How can a binder grip a surface where small alanines lie among larger greasy side chains, charges of both signs and polar loop atoms? Burying nonpolar surface is generally favorable, but polar groups that give up their water need new partners. That is the problem posed by this site on the Death-on-curing protein from Actinomycetes, and the binder is a nanobody. Every structure and outcome here comes from a computer prediction, with no binding measured.

The target, possibly one domain of the full protein, is: MTEYLDRDDVLVAGAAGVGVEFRVADYGLLDAAVARPQATAFGVDAYPDLFTKAAALLQFLVRNHALVDGNKRTAWAAAWTFLYLNGVELDPDVDVDDAENFINSVVTEGDSQLSELAPELRAFSSE

The starting nanobody is: EVQLVESGGGLVQAGGSLRLSCVASGITISNNLLAWYRQPPGNERDWVATIDGKYTYYADSVKGRFTVSRDNAKNTLYLQMNSLEPEDTATYYCWDYDNDIWGQGTLVTVSS

Structure prediction before any mutation:
């Protein structure tokens, strides 16, 4: 069974990643981001794969600016907190530049990019 | 001119239902990320529901009671609100994420 983050989980992840400048600009956008991994279509889970769920959370946070600053860092932290909660660990030797390039590659909203983002996000996991 | 216009708000007793509409003009909303937000009197704007293609997701407080949908032929976003509670009293806004455009809002008042 998938374990999902709530608002507080994302705030904790974001505060840890962003630090003293962490400020929420729009709690409504934050709550929408938090709920996105649980999206359904006709009663069926829209994102059945854990990495697609994580990518959906990450994409929304990158693109929709729920925070005053640190949206990209929070998106990364929240996605990996979600994955960690579900038994997937980030590679401890992850290259920061590769992670940054991945985050900067998030350029669209909606489902069209998720099929690309999910496997890319998986590539950062421990094997 | 590009705009979103909400309608369908009003006064309803607790337990009742309303359907809100958001008609888009000057843009096509068929492929856009669209959302409903609400602003209770004297409070900040809260997210209610989002539609992304055929996928929908909801705030916990409205899940199971509210349904968001879209009619592409009418270029209209809907929010069906059932089992309304006094806590649902707010001005309801639609938002097009892709174009960063808000409607003017429609007031819903739920009396006990």
């Amino acid at each position: 069974m998938t374990e999902y983050l709530d608002r507080d989980d994302v705030l904790v992840a974001g505060a840890a990643g962003v630090g003293v400048e962490f400020r929420v600009a729009d709690y409504g956008l934050l709550d929408a981001a938090v709920a996105r991994p649980q999206a359904t279509a006709f009663g069926v889970d829209a994102y059945p794969d854990l990495f697609t769920k994580a990518a959906a959370l990450l994409q929304f946070l990158v693109r929709n600016h729920a925070l005053v600053d640190g949206n990209k860092r929070t998106a990364w932290a929240a996605a990996w907190t979600f994955l960690y909660l579900n038994g997937v660990e980030l590679d401890p030797d992850v290259d920061v530049d590769d992670a940054e390039n991945f985050i900067n590659s998030v350029v669209t909203e909606g489902d069209s990019q998720l099929s690309e983002l999910a496997p890319e996000l998986r590539a950062f996991s421990s094997e | 001119e590009v705009q979103l216009v909400e309608s369908g708000g009003g006064l309803v007793q607790a337990g009742g239902s309303l359907r809100l509409s958001c008609v888009a003009s000057g843009i096509t909303i068929s492929n856009n990320l669209l959302a409903w937000y609400r602003q209770p009197p004297g409070n900040e704007r809260d997210w209610v529901a989002t539609i992304d293609g055929k996928y929908t997701y909801y705030a916990d407080s409205v899940k199971g009671r509210f349904t968001v949908s879209r009619d592409n032929a009418k270029n209209t976003l809907y929010l069906q609100m059932n089992s309304l509670e006094p806590e649902d009293t707010a001005t309801y806004y639609c938002w097009d994420y892709d174009n960063d455009i808000w409607g003017q809002g429609t007031l819903v008042t739920v009396s006990s």

Residues are numbered sequentially along each chain, not by an antibody scheme. Each variant is built on, and compared with, the best design so far, called the incumbent. At first this is the starting nanobody, which has no reliable predicted placement on the target.

What happens with D52->V + Y97->F, in the binder's CDR2 and CDR3 loops? The variant comes out behind in the prediction. It removes a charge and a hydroxyl, but neither it nor the incumbent docks convincingly, so there are no contacts to explain the loss.

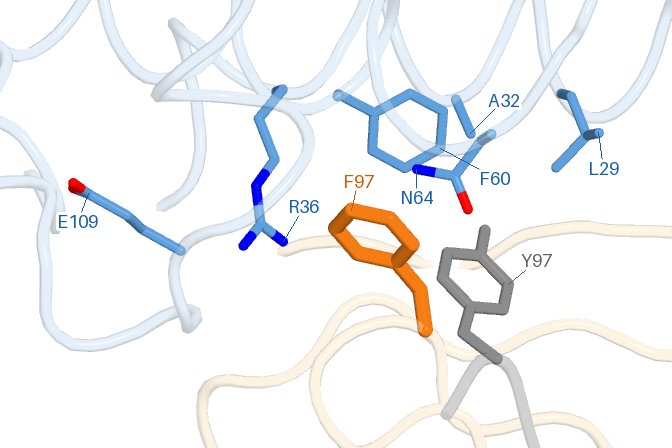
Y97->F near target L29, F60 and N64, with the old side chain gray, the new one orange and target residues blue. Each close-up shows one of several predicted models, with close polar atoms joined by dashes; the text goes by what most predictions agree on, which may be fewer bonds.

How does Y57->N + Y58->W, both in CDR2, compare? The prediction puts it behind. One ring gives way to a small amide while its neighbor grows, and the nanobody still has no dependable position.

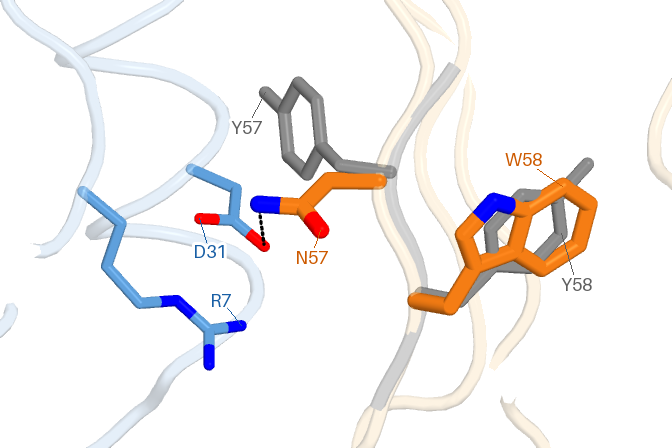
Y57->N + Y58->W near target R7 and D31, with the old binder laid onto the new pose.

What about D52->R + Y97->H? This pair also trails. It reverses a charge in CDR2 and puts a smaller, more polar ring in CDR3, but with the placement uncertain, neither change can be tied to a target partner.

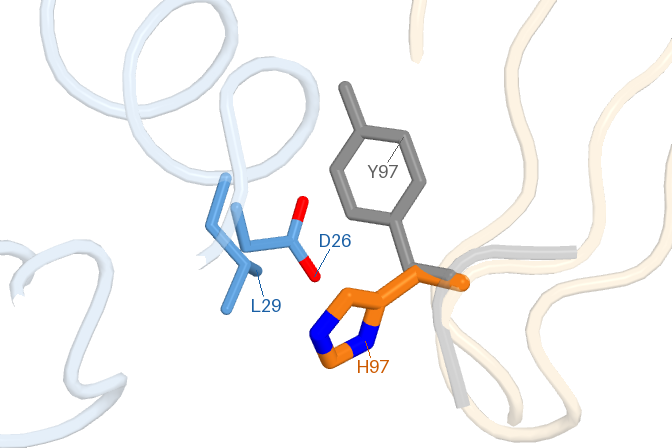
Y97->H near target D26 and L29, with the old binder laid onto the new pose.

Where does Y57->H + Y97->G land? It falls behind the incumbent. One tyrosine shrinks and the other loses its side chain, and again no trustworthy interface emerges to show why that matters.

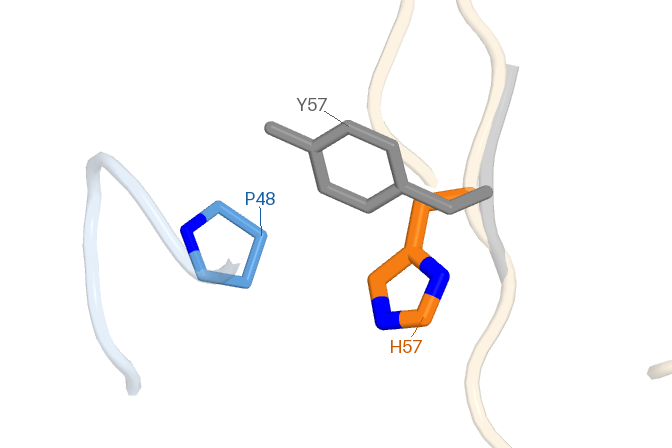
Y57->H near target P48, with the old binder laid onto the new pose.

What does Y55->S, in CDR2, do alone? It comes out behind. Serine keeps a hydroxyl and sheds the ring, but the docking remains unresolved, and the starting design stays the incumbent.

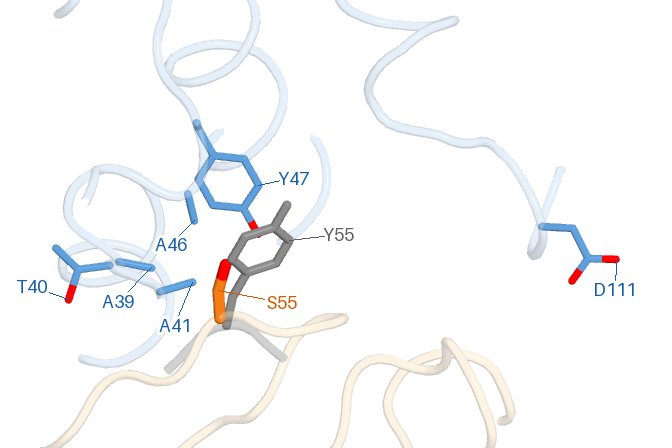
Y55->S near target A39, T40, A41 and A46.

And T56->G, at the next position? This variant comes out ahead in the prediction and becomes the incumbent. The nanobody now has a credible placement, in which G56 forms a backbone-to-backbone hydrogen bond with T40 in a target loop. Threonine branches close to the main chain and restricts its shape, so removing that branch may help the two backbones meet.

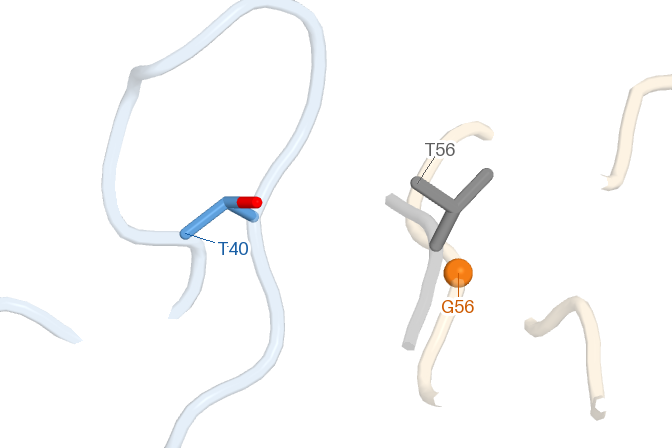
T56->G beside target T40.

What follows from L33->M + Y55->S, in CDR1 and CDR2? The variant moves far ahead, and both replacements are carried forward. Binder L33 rested against target F60, and the longer, more flexible methionine reaches E109 and G110 as well. Binder Y55 lay against target T40, A41 and A46, whereas serine hydrogen-bonds to target D111.

Nearby, binder D52 gains contact with target G110 and a hydrogen bond to the D111 backbone, and binder K54 meets target F42, while binder Y37 leaves target G28. This suggests that the loops have reseated. Y55->S lost when tried alone on the starting design, so its effect may depend on G56 or M33, and the gain here belongs to the pair.

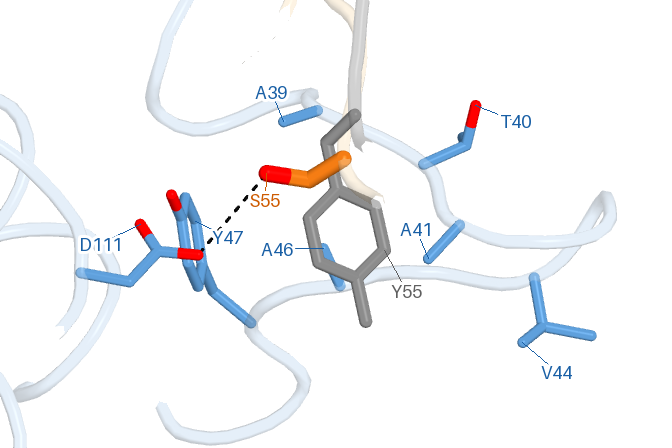
Y55->S among target A39, T40, A41, A46 and D111.

How does CDR2 respond to D52->T + K54->T? The variant drops far behind. In the incumbent, D52 forms a salt bridge with target R36 and K54 lies against target F42, but with two threonines the nanobody no longer docks reliably. Threonine has neither the charge for the first job nor much reach for the second, and either loss could be responsible.

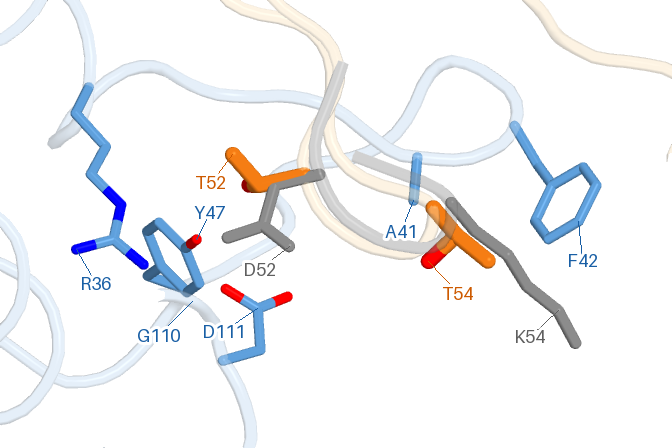
D52->T + K54->T near target R36 and F42, with the variant laid onto the earlier design's pose.

What if the same positions take D52->E + K54->E? This version comes out ahead and is the new incumbent. E52 keeps the salt bridge to target R36. It gives up aspartate's contacts with target G110 and D111, including the backbone hydrogen bond, but also escapes a close approach to the negative charge of D111. E54 lies against target F42 as lysine did, suggesting that this contact uses the side chain's carbon stem and tolerates either charge. Relief of repulsion is a plausible reason for the gain, though the two replacements are not tested separately.

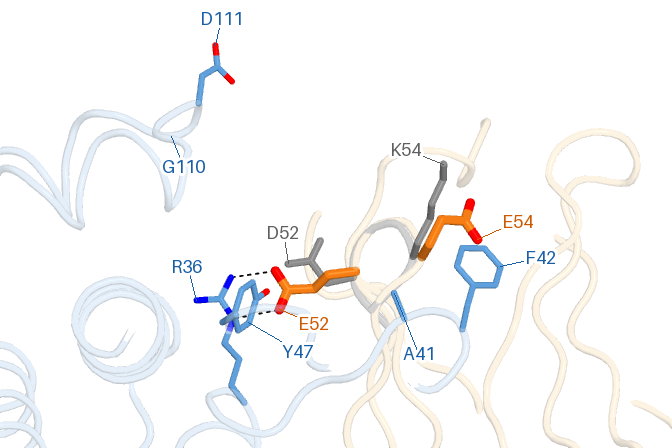
D52->E + K54->E near target R36, F42 and D111.

What is the effect of Y57->N + Y97->I? The prediction places it far behind. Binder Y57 spreads over target A32, A35 and R36 on a helix, and A39 just beyond. Asparagine hydrogen-bonds to the backbone of A32 and A35 but packs only against A35 and A39. Binder Y97 lies on target F60 and N64, while isoleucine just grazes N64. A hydrogen bond from binder framework residue K63 to target Q38 also disappears. The new polar bonds apparently cannot repay the combined losses.

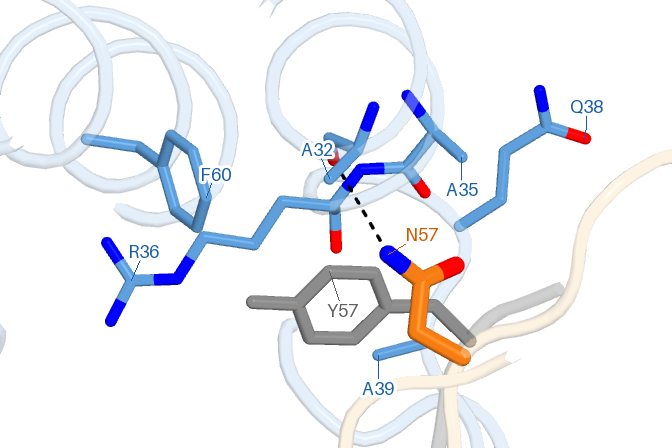
Y57->N near target A32, A35, R36 and A39.

How does Y57->I fare by itself? It too comes out far behind. Isoleucine touches target A35, Q38 and A39 but misses A32 and R36, and the bond from binder K63 to target Q38 is lost. Binder M33 gains contact with target R36 and binder E52 a hydrogen bond to target Y47, without rescuing the result. Greasiness alone seems insufficient here: small alanines leave a shallow surface that a broad, flat ring can cover.

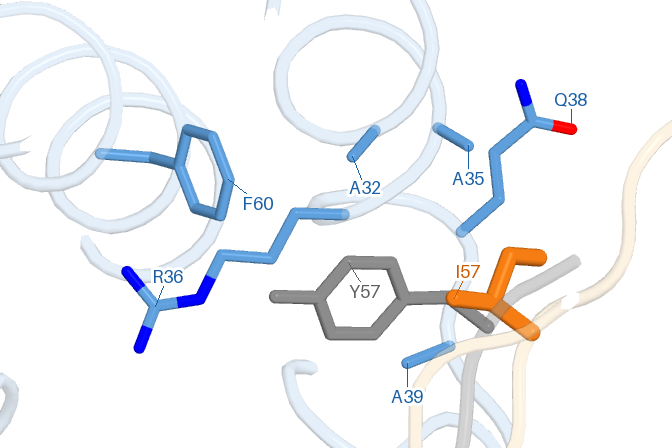
Y57->I near target A32, A35, R36, Q38 and A39.

What comes of G56->E + Y57->G? The variant finishes far behind the incumbent. E56 retains the backbone bond to target T40, so that bond does not require glycine. G57, however, makes no lasting contact with the target. Binder K63 again loses target Q38, while binder E52 gains target Y47. The missing ring is the likelier cause, although a cost from E56 cannot be excluded.

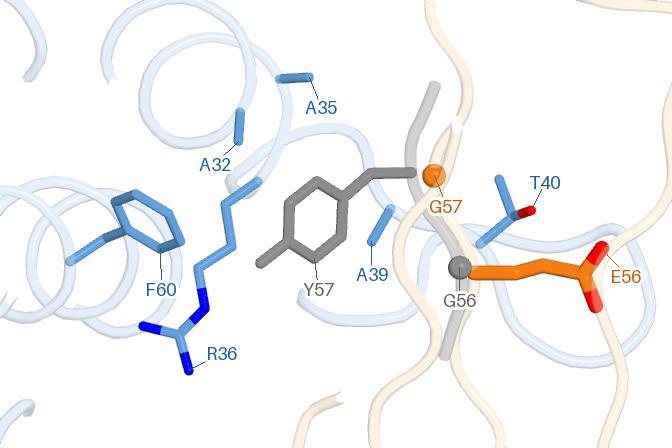
G56->E + Y57->G near target A32, A35, R36 and T40.

What does the extra methyl of S55->T do? The prediction comes out about level, and the incumbent keeps its serine. In this design S55 only brushes target A39, T40, A41 and A46. Threonine sits more firmly against A39 and A46, but that added contact brings no clear benefit.

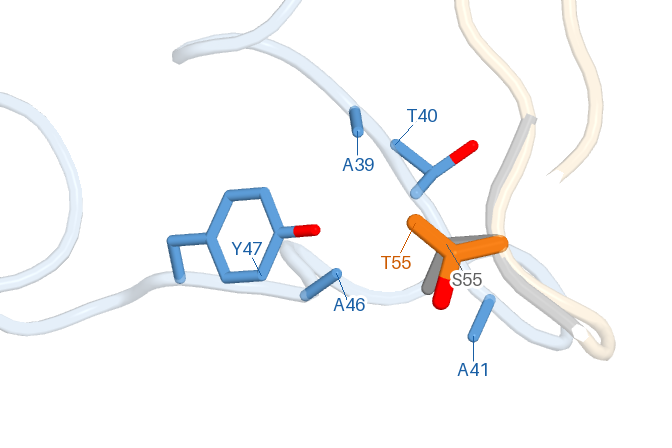
S55->T near target A39, T40, A41 and A46.

What results from G56->Y + Y97->T? It comes out behind. Y56 preserves the backbone bond and adds packing against target T40. T97, though, loses target F60 and scarcely reaches N64. Binder Y57 also slips off target A32, and binder K63 loses target Q38. Both variants that put a short, branched residue at 97 lose the F60 contact, which argues for a ring there, but each carries a second replacement.

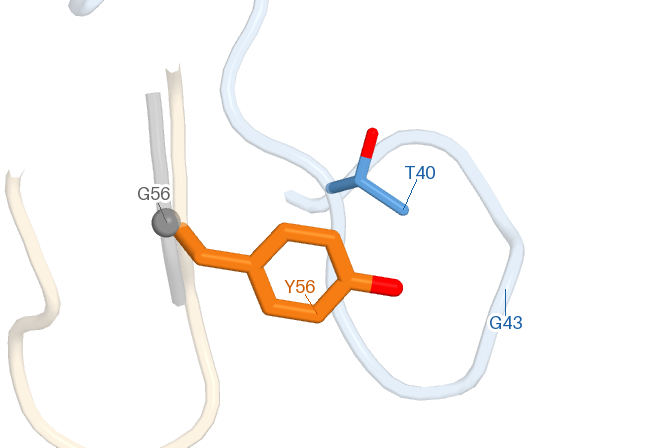
G56->Y near target T40 and G43.

Where does S55->T + Y57->P stand? It lands far behind in the prediction. T55 now packs against target A41, and P57 covers only target A35 and A39. Binder E52 gains its bond to target Y47, but the bonds from binder G56 to target T40 and from binder K63 to target Q38 both vanish. Since S55->T alone is about neutral, suspicion falls on proline, which removes the aromatic ring and constrains the backbone beside G56.

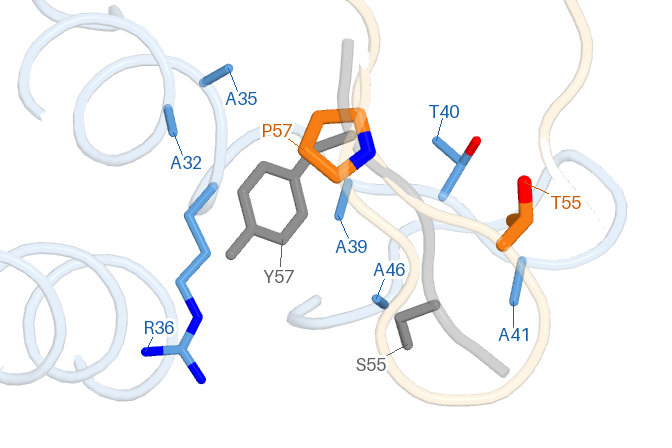
S55->T + Y57->P near target A35, A39, T40 and A41.

What does Y57->A change? The variant comes out behind, though by less than Y57->I. Alanine keeps target A35 and A39 and loses A32 and R36. Once more binder K63 releases target Q38 and binder E52 picks up target Y47. Reduced coverage of the helix fits this loss too, but the contacts do not explain why alanine costs less than isoleucine.

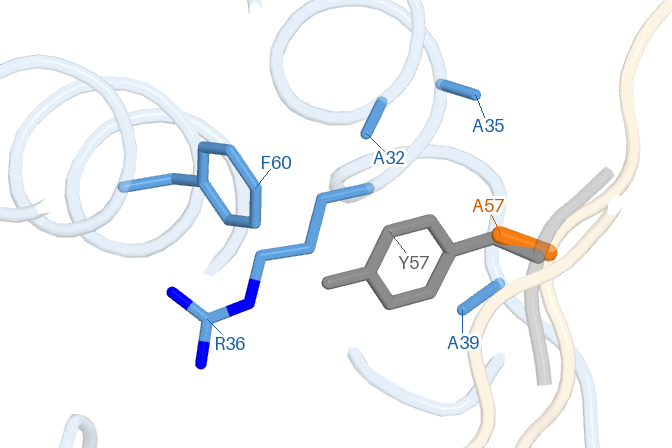
Y57->A near target A32, A35, R36 and A39.

How does E52->Q compare? The prediction leaves it far behind. Glutamine is nearly the same size as glutamate but neutral, so the salt bridge to target R36 becomes an ordinary hydrogen bond. A new bond to the backbone of target E109 and a contact between binder Y97 and target L29 do not compensate. With shape so nearly preserved, this is the clearest evidence that the negative charge itself matters.

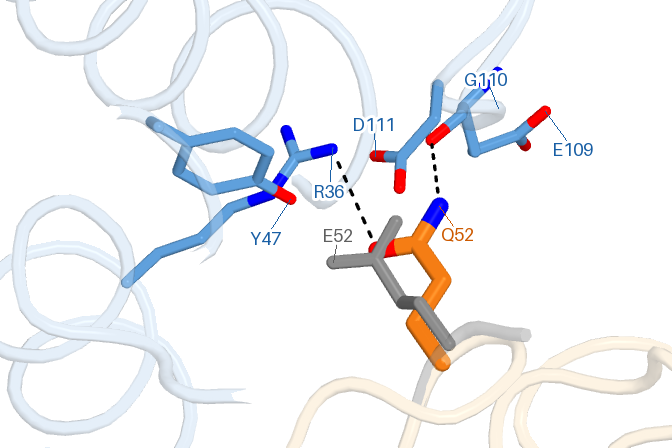
E52->Q near target R36, Y47 and E109.

The best design overall therefore carries L33->M + D52->E + K54->E + Y55->S + T56->G. It comes out far ahead of the start, with a confidently predicted interface.

Its sequence is: EVQLVESGGGLVQAGGSLRLSCVASGITISNNMLAWYRQPPGNERDWVATIEGESGYYADSVKGRFTVSRDNAKNTLYLQMNSLEPEDTATYYCWDYDNDIWGQGTLVTVSS

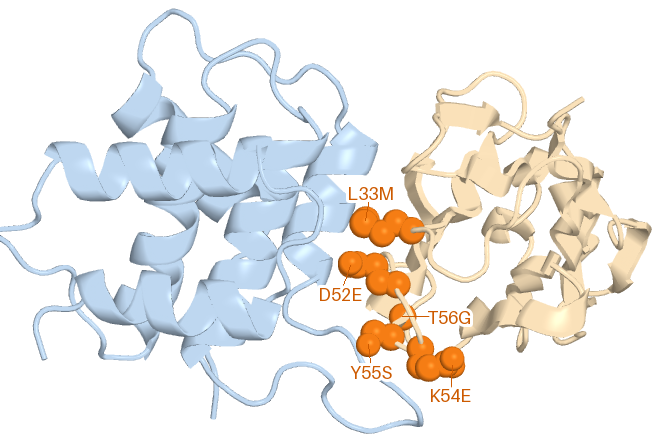
The final complex, with the target pale blue, the binder pale orange and side chains that differ from the start as orange spheres.

For this target, the predictions most clearly favor an acid at binder position 52, paired with target R36, and tyrosine at 57, spanning target A32, A35, R36 and A39. They also favor a backbone at 56 that can meet target T40, as glycine's does, and serine or threonine at 55. With less certainty, because these positions changed only in pairs, they favor methionine at 33 against target F60, a long side chain at 54 against target F42, and tyrosine at 97 over target F60 and N64.

Three unvaried binder residues complete the modelled interface: framework W47 lies on target G28, D31, A32 and A35, CDR3 W95 covers target L29, and K63 bonds to target Q38. The predictions disfavor neutralizing 52, replacing the ring at 57 with a smaller side chain or proline, and probably shrinking 97. New hydrogen bonds elsewhere do not make up for those losses in any variant tried.